Side-chain changes in a minibinder against a polymerase nucleotidyl transferase domain

The target was a polymerase nucleotidyl transferase domain-containing protein, and the sequence used may cover only one of its domains. The site was a mostly helical surface that mixed nonpolar and charged side chains, bordered by strand and loop residues.

Target sequence: MAAADEILSSIKSQVLAVVPGAKVLLFGSRAYGVPTSESDWDILILTEQPVDSAIKKNIHTNLFPLSVKIGAFINTLTVQKDDWENNPSYYSLHQTVKSRMVQA

Starting binder, a minibinder of 79 residues: QSIKKILKEFVKKMKELVKDSEEAREIVEAFEEFVKKNSSPRVIIRFLKQLELIFDDEEFRPARRAIAIMIKILKAAQQ

The two are predicted to dock like this:
Amino acid sequence: MAAADEILSSIKSQVLAVVPGAKVLLFGSRAYGVPTSESDWDILILTEQPVDSAIKKNIHTNLFPLSVKIGAFINTLTVQKDDWENNPSYYSLHQTVKSRMVQA
Amino acid sequence: QSIKKILKEFVKKMKELVKDSEEAREIVEAFEEFVKKNSSPRVIIRFLKQLELIFDDEEFRPARRAIAIMIKILKAAQQ
Repeated sequence: MAAADEILSSIKSQVLAVVPGAKVLLFGSRAYGVPTSESDWDILILTEQPVDSAIKKNIHTNLFPLSVKIGAFINTLTVQKDDWENNPSYYSLHQTVKSRMVQA
Repeated sequence: QSIKKILKEFVKKMKELVKDSEEAREIVEAFEEFVKKNSSPRVIIRFLKQLELIFDDEEFRPARRAIAIMIKILKAAQQ
């Protein structure tokens, strides 16, 4: 839908303002499920740099007004690209999402 | 019966607690607009938890304490 594409583009813009060069991907019901208007936005953010609490806080700060505007919660998972690819902790999520994520 | 009144008083308190930070005032104003449109305790609790993450600096400790109390009130109201 055009509105969903605009929202995803806005999420990407707000994330890239904090972590330039990151890969922003949509997963969950809005990517491959049957969402409602209240369904969460599940966002995977793959960074080039290490992820710390300051980066996570700044992403939440930038996304909060957008969450209010769209009336839906934006869940983010922020992971360094190498960690996403190589850390066994993410293998279960890899299986769940496979190639069904939507690149923003 | 008075969740909206309690939320209105909470927002007023938050505005006073963050009055010296332009960024924090803008965030609280966005939250105020959200609660005007949505009174579901479950949804409001989720947004309050995001405010705790945003207000993690020491200068916002009183604001975080107020948020934690509001979350407890809303959880009790779901009973």

The target's helical residues at the site ran from S53 to K69, with K57, H60 and T61 toward one end and F64, P65, S67 and V68 toward the other. F73 and N75 lay on a strand, and D40 in a loop. The binder faced this surface with its second and third helices and the loop after the third. All structures and outcomes here came from computational prediction and scoring of the interface, and none was measured. Each variant was made from, and compared with, the best design up to that point, called the parent.

The first variant was F31→V, in the binder's second helix, where the phenylalanine had rested against target F64. It was inferior by the score and was dropped. No reliable bound arrangement was predicted, so the valine's contacts were unknown. The shorter side chain probably could not replace the contact between the aromatic rings.

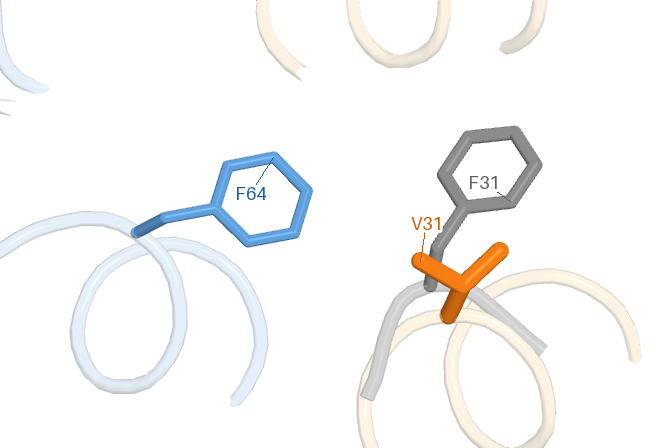
Binder F31→V beside target F64, with the old side chain in gray, the new one in orange and the target in blue. The close-ups each come from a single predicted structure, whose polar contacts are dashed; the text follows the consensus of the predictions, so the two can differ.

F34→I/R46→F/D56→W altered three parts of the binder. F34 in the second helix had touched target V68, R46 in the third had formed a salt bridge with target D40 and lain against F73, and D56 in the loop had paired with target K57. The combination was predicted to weaken binding and was discarded. Its placement on the target was uncertain. Replacing charged partners with aromatic rings may have been costly, but no single change could be blamed.

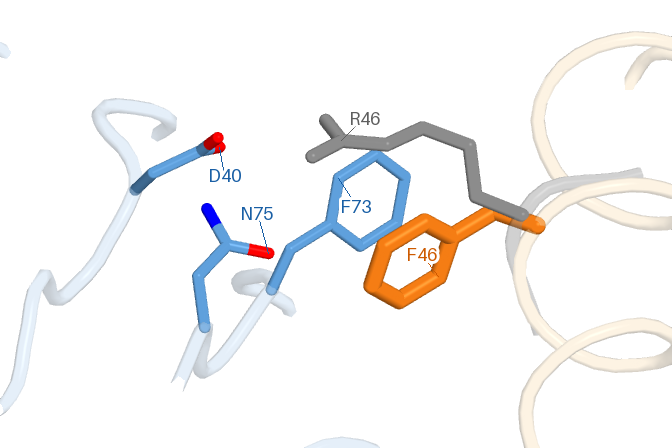
Binder R46→F with target D40, F73 and N75.

Next came I27→Y/Q50→L/L51→V. In the second helix, I27 had contacted target F64 and P65. In the third, Q50 had met target F64 and F73, and L51 had met F64. This variant scored as inferior to the parent, which was retained. The model gave no dependable complex. Reshaping so much of the surface around target F64 plausibly spoiled the fit, though the separate effects were unresolved.

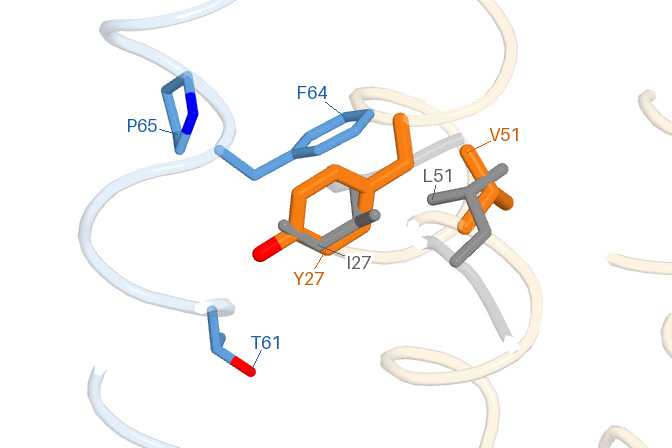
Binder I27→Y/L51→V with target T61, F64 and P65.

I54→K put a charge in the third helix, where the isoleucine had spanned target H60, T61 and F64. Binding was predicted to weaken, and the isoleucine stayed. The lysine variant could not be positioned with confidence. Burying its charge would be expensive, and nearby target K57 offered only another positive charge.

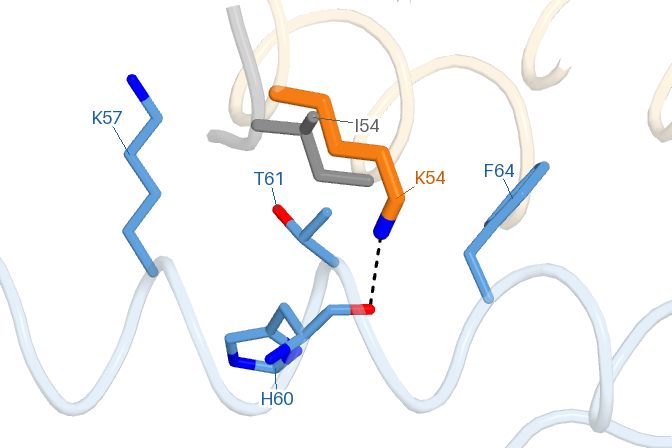
Binder I54→K with target K57, H60, T61 and F64.

R46→M changed only the arginine that had bridged to target D40 and leaned on F73. The score rated it inferior, and it was set aside. No trustworthy binding geometry emerged. Methionine keeps a long, flexible chain but cannot pair with aspartate, which suggested that the arginine's charged tip mattered.

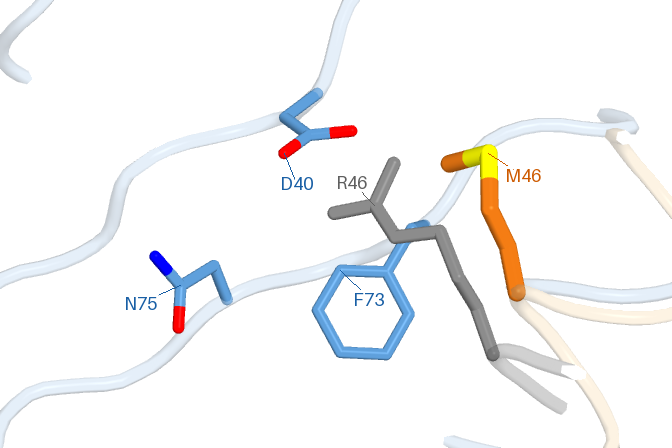
Binder R46→M with target D40, F73 and N75.

L51→I exchanged a third-helix leucine touching target F64 for its isomer. The change was predicted to weaken binding and was not kept. The complex was too uncertain for contacts to be read. Isoleucine branches closer to the backbone, so the position appeared sensitive to shape even when size and nonpolar character were preserved.

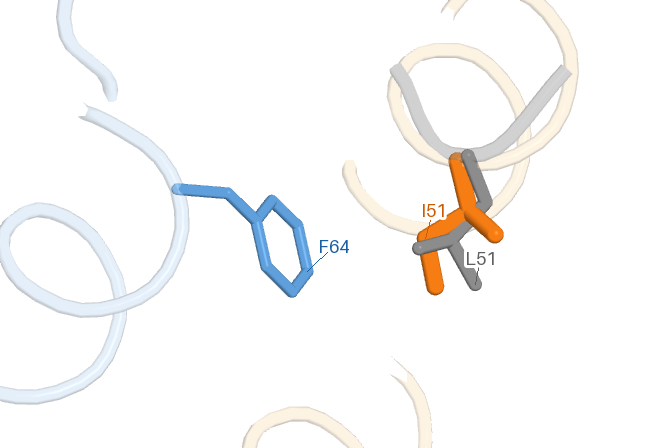
Binder L51→I beside target F64.

L53→M replaced another leucine of the third helix, this one lying against target H60. Predicted binding was essentially unchanged, and the parent remained. Methionine touched the same histidine, so either aliphatic chain seemed able to supply that contact.

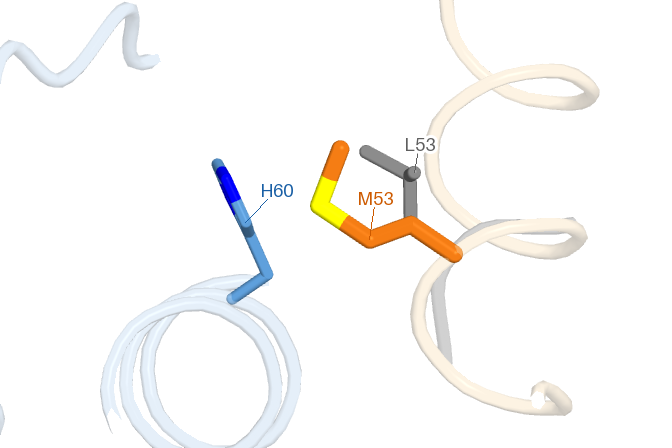
Binder L53→M beside target H60.

I27→F introduced a ring where the second-helix isoleucine had met target F64 and P65. The result was inferior by the score and went no further. The prediction did not settle on a credible bound position. Together with the earlier variant containing tyrosine here, this hinted that the space suited a compact aliphatic side chain better than an aromatic one.

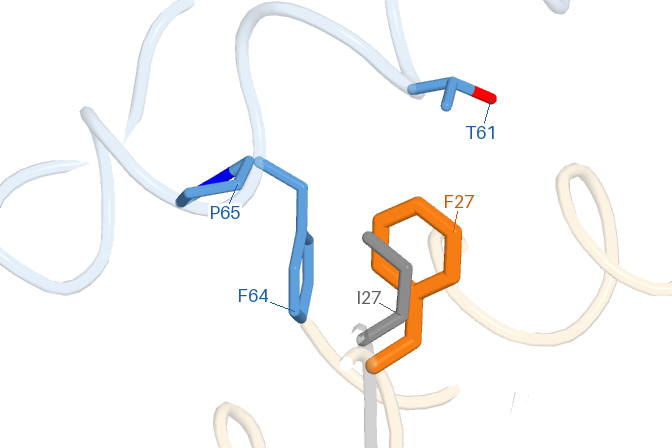
Binder I27→F with target T61, F64 and P65.

L53→Y placed a ring at the binder leucine next to target H60. It was predicted to strengthen binding and became the parent. The tyrosine kept the H60 contact and also reached target K57. Elsewhere, binder A30 shifted from target F64 to P65, and binder K37 gained a hydrogen bond to the backbone of target K69. A broad ring can lie against both a histidine and the hydrocarbon stem of a lysine, which may explain why tyrosine helped where methionine had not.

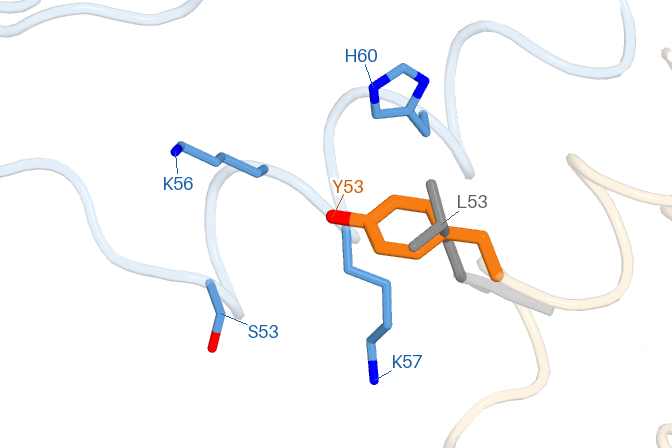
Binder L53→Y with target S53, K56, K57 and H60.

E23→K/F31→W/Y53→R followed. In the second helix, E23 had touched target T61 and F31 had touched F64, while Y53 had covered target K57 and H60. The variant was far inferior by the score and was abandoned. No convincing complex was obtained. Added positive charge near a lysine-rich target helix, crowding by tryptophan and loss of the tyrosine were all possible causes, and they could not be separated.

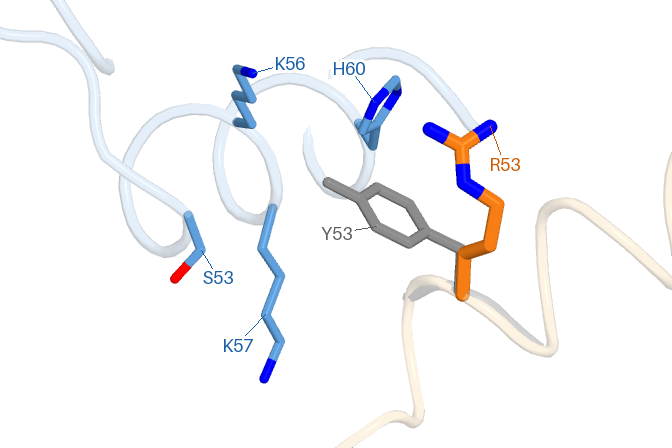
Binder Y53→R with target S53, K56, K57 and H60.

L51→G removed the binder side chain that had lain against target F64. It was predicted to weaken binding greatly, so leucine was retained. The binder's location on the target became uncertain. Glycine would leave a gap beside the phenylalanine and could also loosen the third helix.

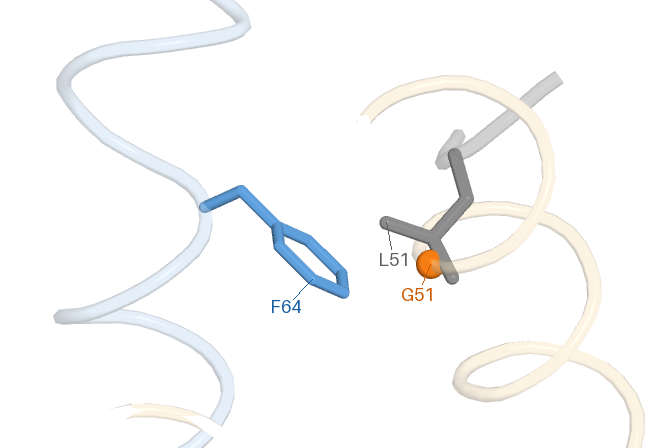
Binder L51→G beside target F64.

L51→I was then tried in the parent carrying Y53, again replacing the leucine at target F64. By the score it was far inferior, and it was rejected. This time contacts could be read, and the isoleucine still touched F64. Binder V43 gained contact with target F73, and binder D56 lay against target K57. However, binder F31 lost target F64, A30 lost P65, and K37 lost its hydrogen bond to the K69 backbone. All the losses were in the binder's second helix, suggesting that the altered branching disturbed how that helix sat on the target.

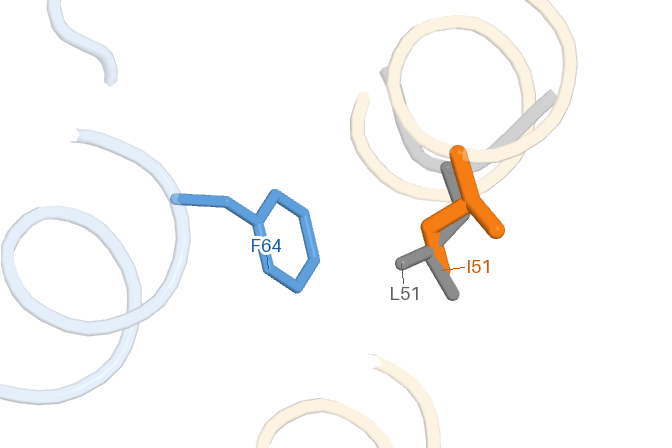
Binder L51→I, made in the Y53 parent, beside target F64.

D56→S changed the loop aspartate that had formed a salt bridge with target K57. The variant was superior by the score and was carried forward. Serine only grazed K57, and binder K37 lost its hydrogen bond to the target K69 backbone, so the contacts did not explain the gain. Neighboring binder D57 also paired with target K57, which may have made the aspartate at 56 dispensable.

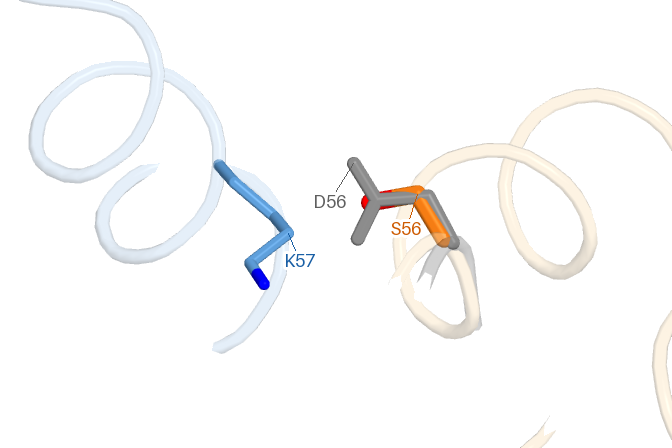
Binder D56→S beside target K57.

F34→A/I69→E/A76→G combined a change in the second helix, where F34 had touched target V68, with two in the fourth, where neither residue had a consistent target contact. The set was predicted to strengthen binding, and all three changes entered the parent. A34 only brushed V68, and E69 and G76 still had no lasting contact. Binder A30 regained target F64, and binder K37 formed hydrogen bonds to the backbone of target V68 and K69. Removing the ring may have let the second helix settle closer, but no variant isolated that change.

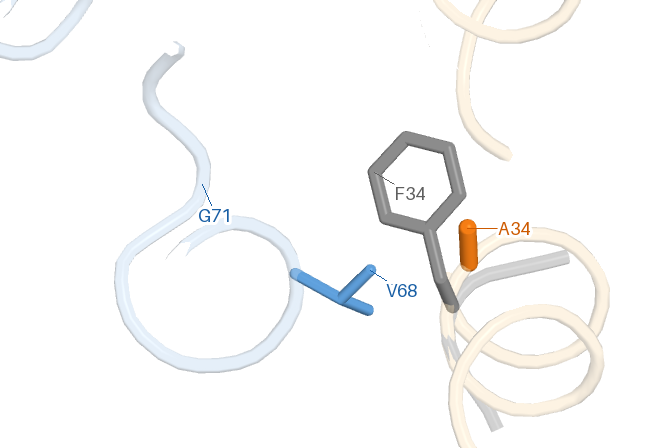
Binder F34→A with target V68 and G71.

S39→V altered a binder loop residue that had no regular contact with the target. The score placed it below the parent, and serine stayed. Valine made no regular contact either, but the interface shifted. Binder S40 hydrogen-bonded to target E38, binder V43 touched that same glutamate, and binder F47 reached target A72. Meanwhile binder E23 lost target T61, and I27 lost P65. A branched residue may have reshaped the loop and tilted the second helix away, with the new contacts failing to compensate.

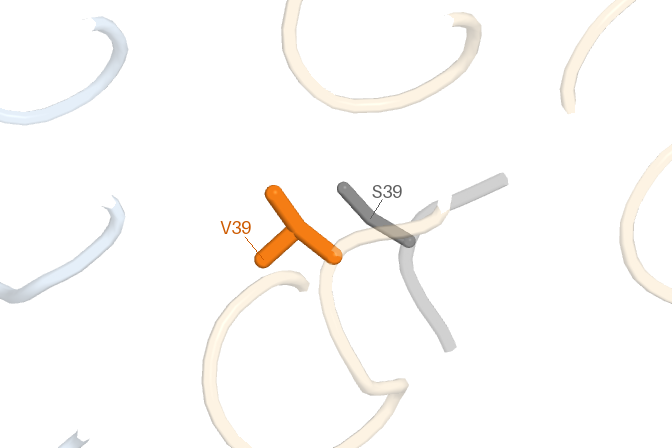
Binder S39→V, with no target residue near enough to be drawn.

L51→Y put an aromatic side chain in place of the binder leucine at target F64. Binding was predicted to weaken sharply, and the parent stood. The model could not place this variant reliably. Tyrosine was probably too bulky. Since smaller, larger and differently branched replacements had all fared worse, the position seemed to need leucine's particular shape.

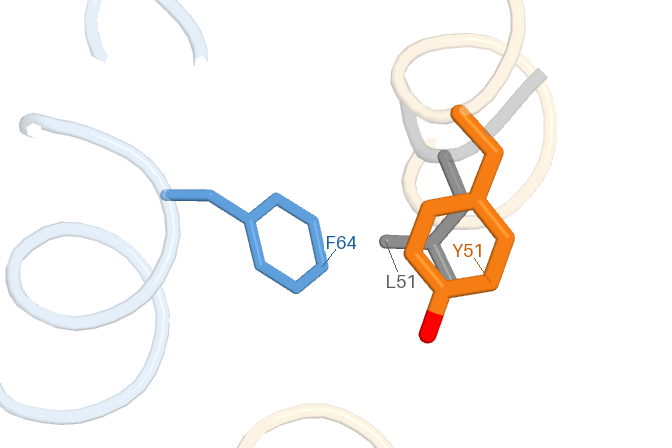
Binder L51→Y beside target F64.

E58→P changed a glutamate in the loop after the third helix, which had no persistent target contact. The variant was about level with the parent by the score and was not adopted. Proline also stayed off the interface, and the loop apparently tolerated its restricted backbone.

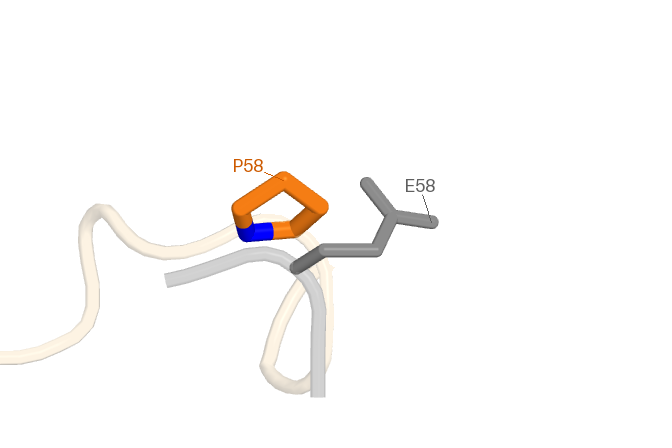
Binder E58→P, with no target residue within drawing range.

A77→E added a negative charge to the fourth helix, at an alanine that had not consistently touched the target. Predicted binding stayed about the same, and alanine was kept. The glutamate found no stable partner on the target, probably because it lay too far from the site.

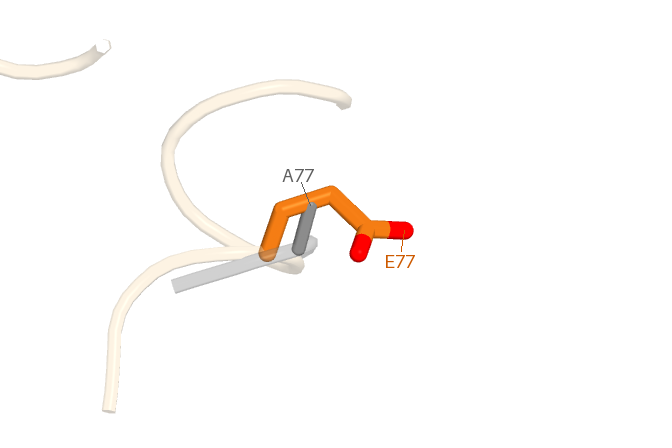
Binder A77→E, with no target residue close enough to show.

K37→R replaced the second-helix lysine that had hydrogen-bonded to the backbone of target V68 and K69. The score was comparable to the parent's, so lysine remained. Arginine preserved those bonds and also rested against V68. Both side chains can donate hydrogen bonds to backbone carbonyls, which likely made them interchangeable here.

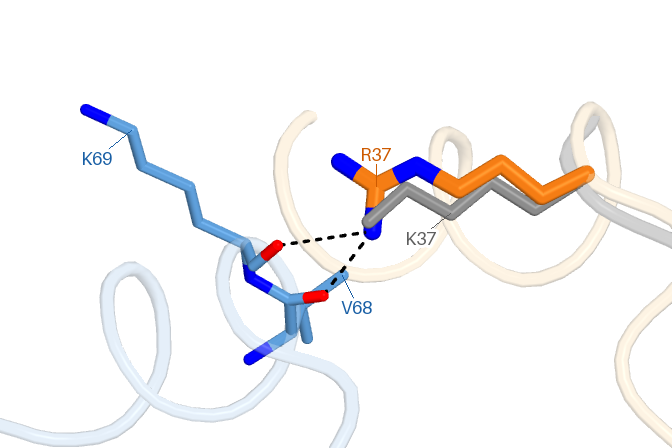
Binder K37→R with target V68 and K69.

The best design overall carried F34→A/L53→Y/D56→S/I69→E/A76→G. It was far superior to the start by the score, and its interface was predicted with confidence. In that model, binder Y53 also hydrogen-bonded to the backbone of target K57, binder S56 hydrogen-bonded to the same lysine, and binder V43 touched target F73.

Final binder: QSIKKILKEFVKKMKELVKDSEEAREIVEAFEEAVKKNSSPRVIIRFLKQLEYIFSDEEFRPARRAIAEMIKILKGAQQ

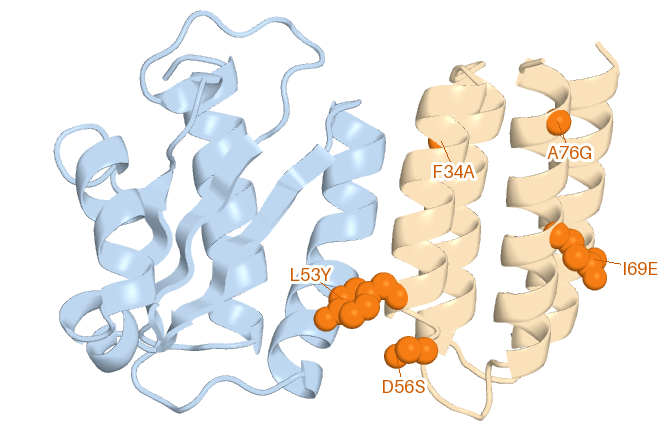
The whole final complex, with the target in pale blue, the binder in pale orange and the side chains that differ from the start as orange spheres.

For this target, the predictions favored a closely fitted, largely nonpolar surface around target F64, supplied by binder I27, A30, F31, F47, Q50, L51 and I54. They preferred leucine at 51 to every replacement tried, isoleucine to a ring at 27, phenylalanine to valine at 31, and isoleucine to lysine at 54. Binder F47 extended this surface to target S67, V68 and F73, although it was never varied.

Around that center, the predictions favored tyrosine at binder position 53 against target K57 and H60, and arginine at 46 to pair with target D40. Serine was preferred to aspartate at 56, with binder D57 keeping a salt bridge to target K57. Either lysine or arginine at 37 served the backbone of target V68 and K69. A small residue at 34 was compatible with the best design, though its own contribution was unproven. The changes to avoid, according to the predictions, were altering size or branching around target F64, putting a charge at binder position 54, removing the charge at 46, and placing valine in the loop at 39.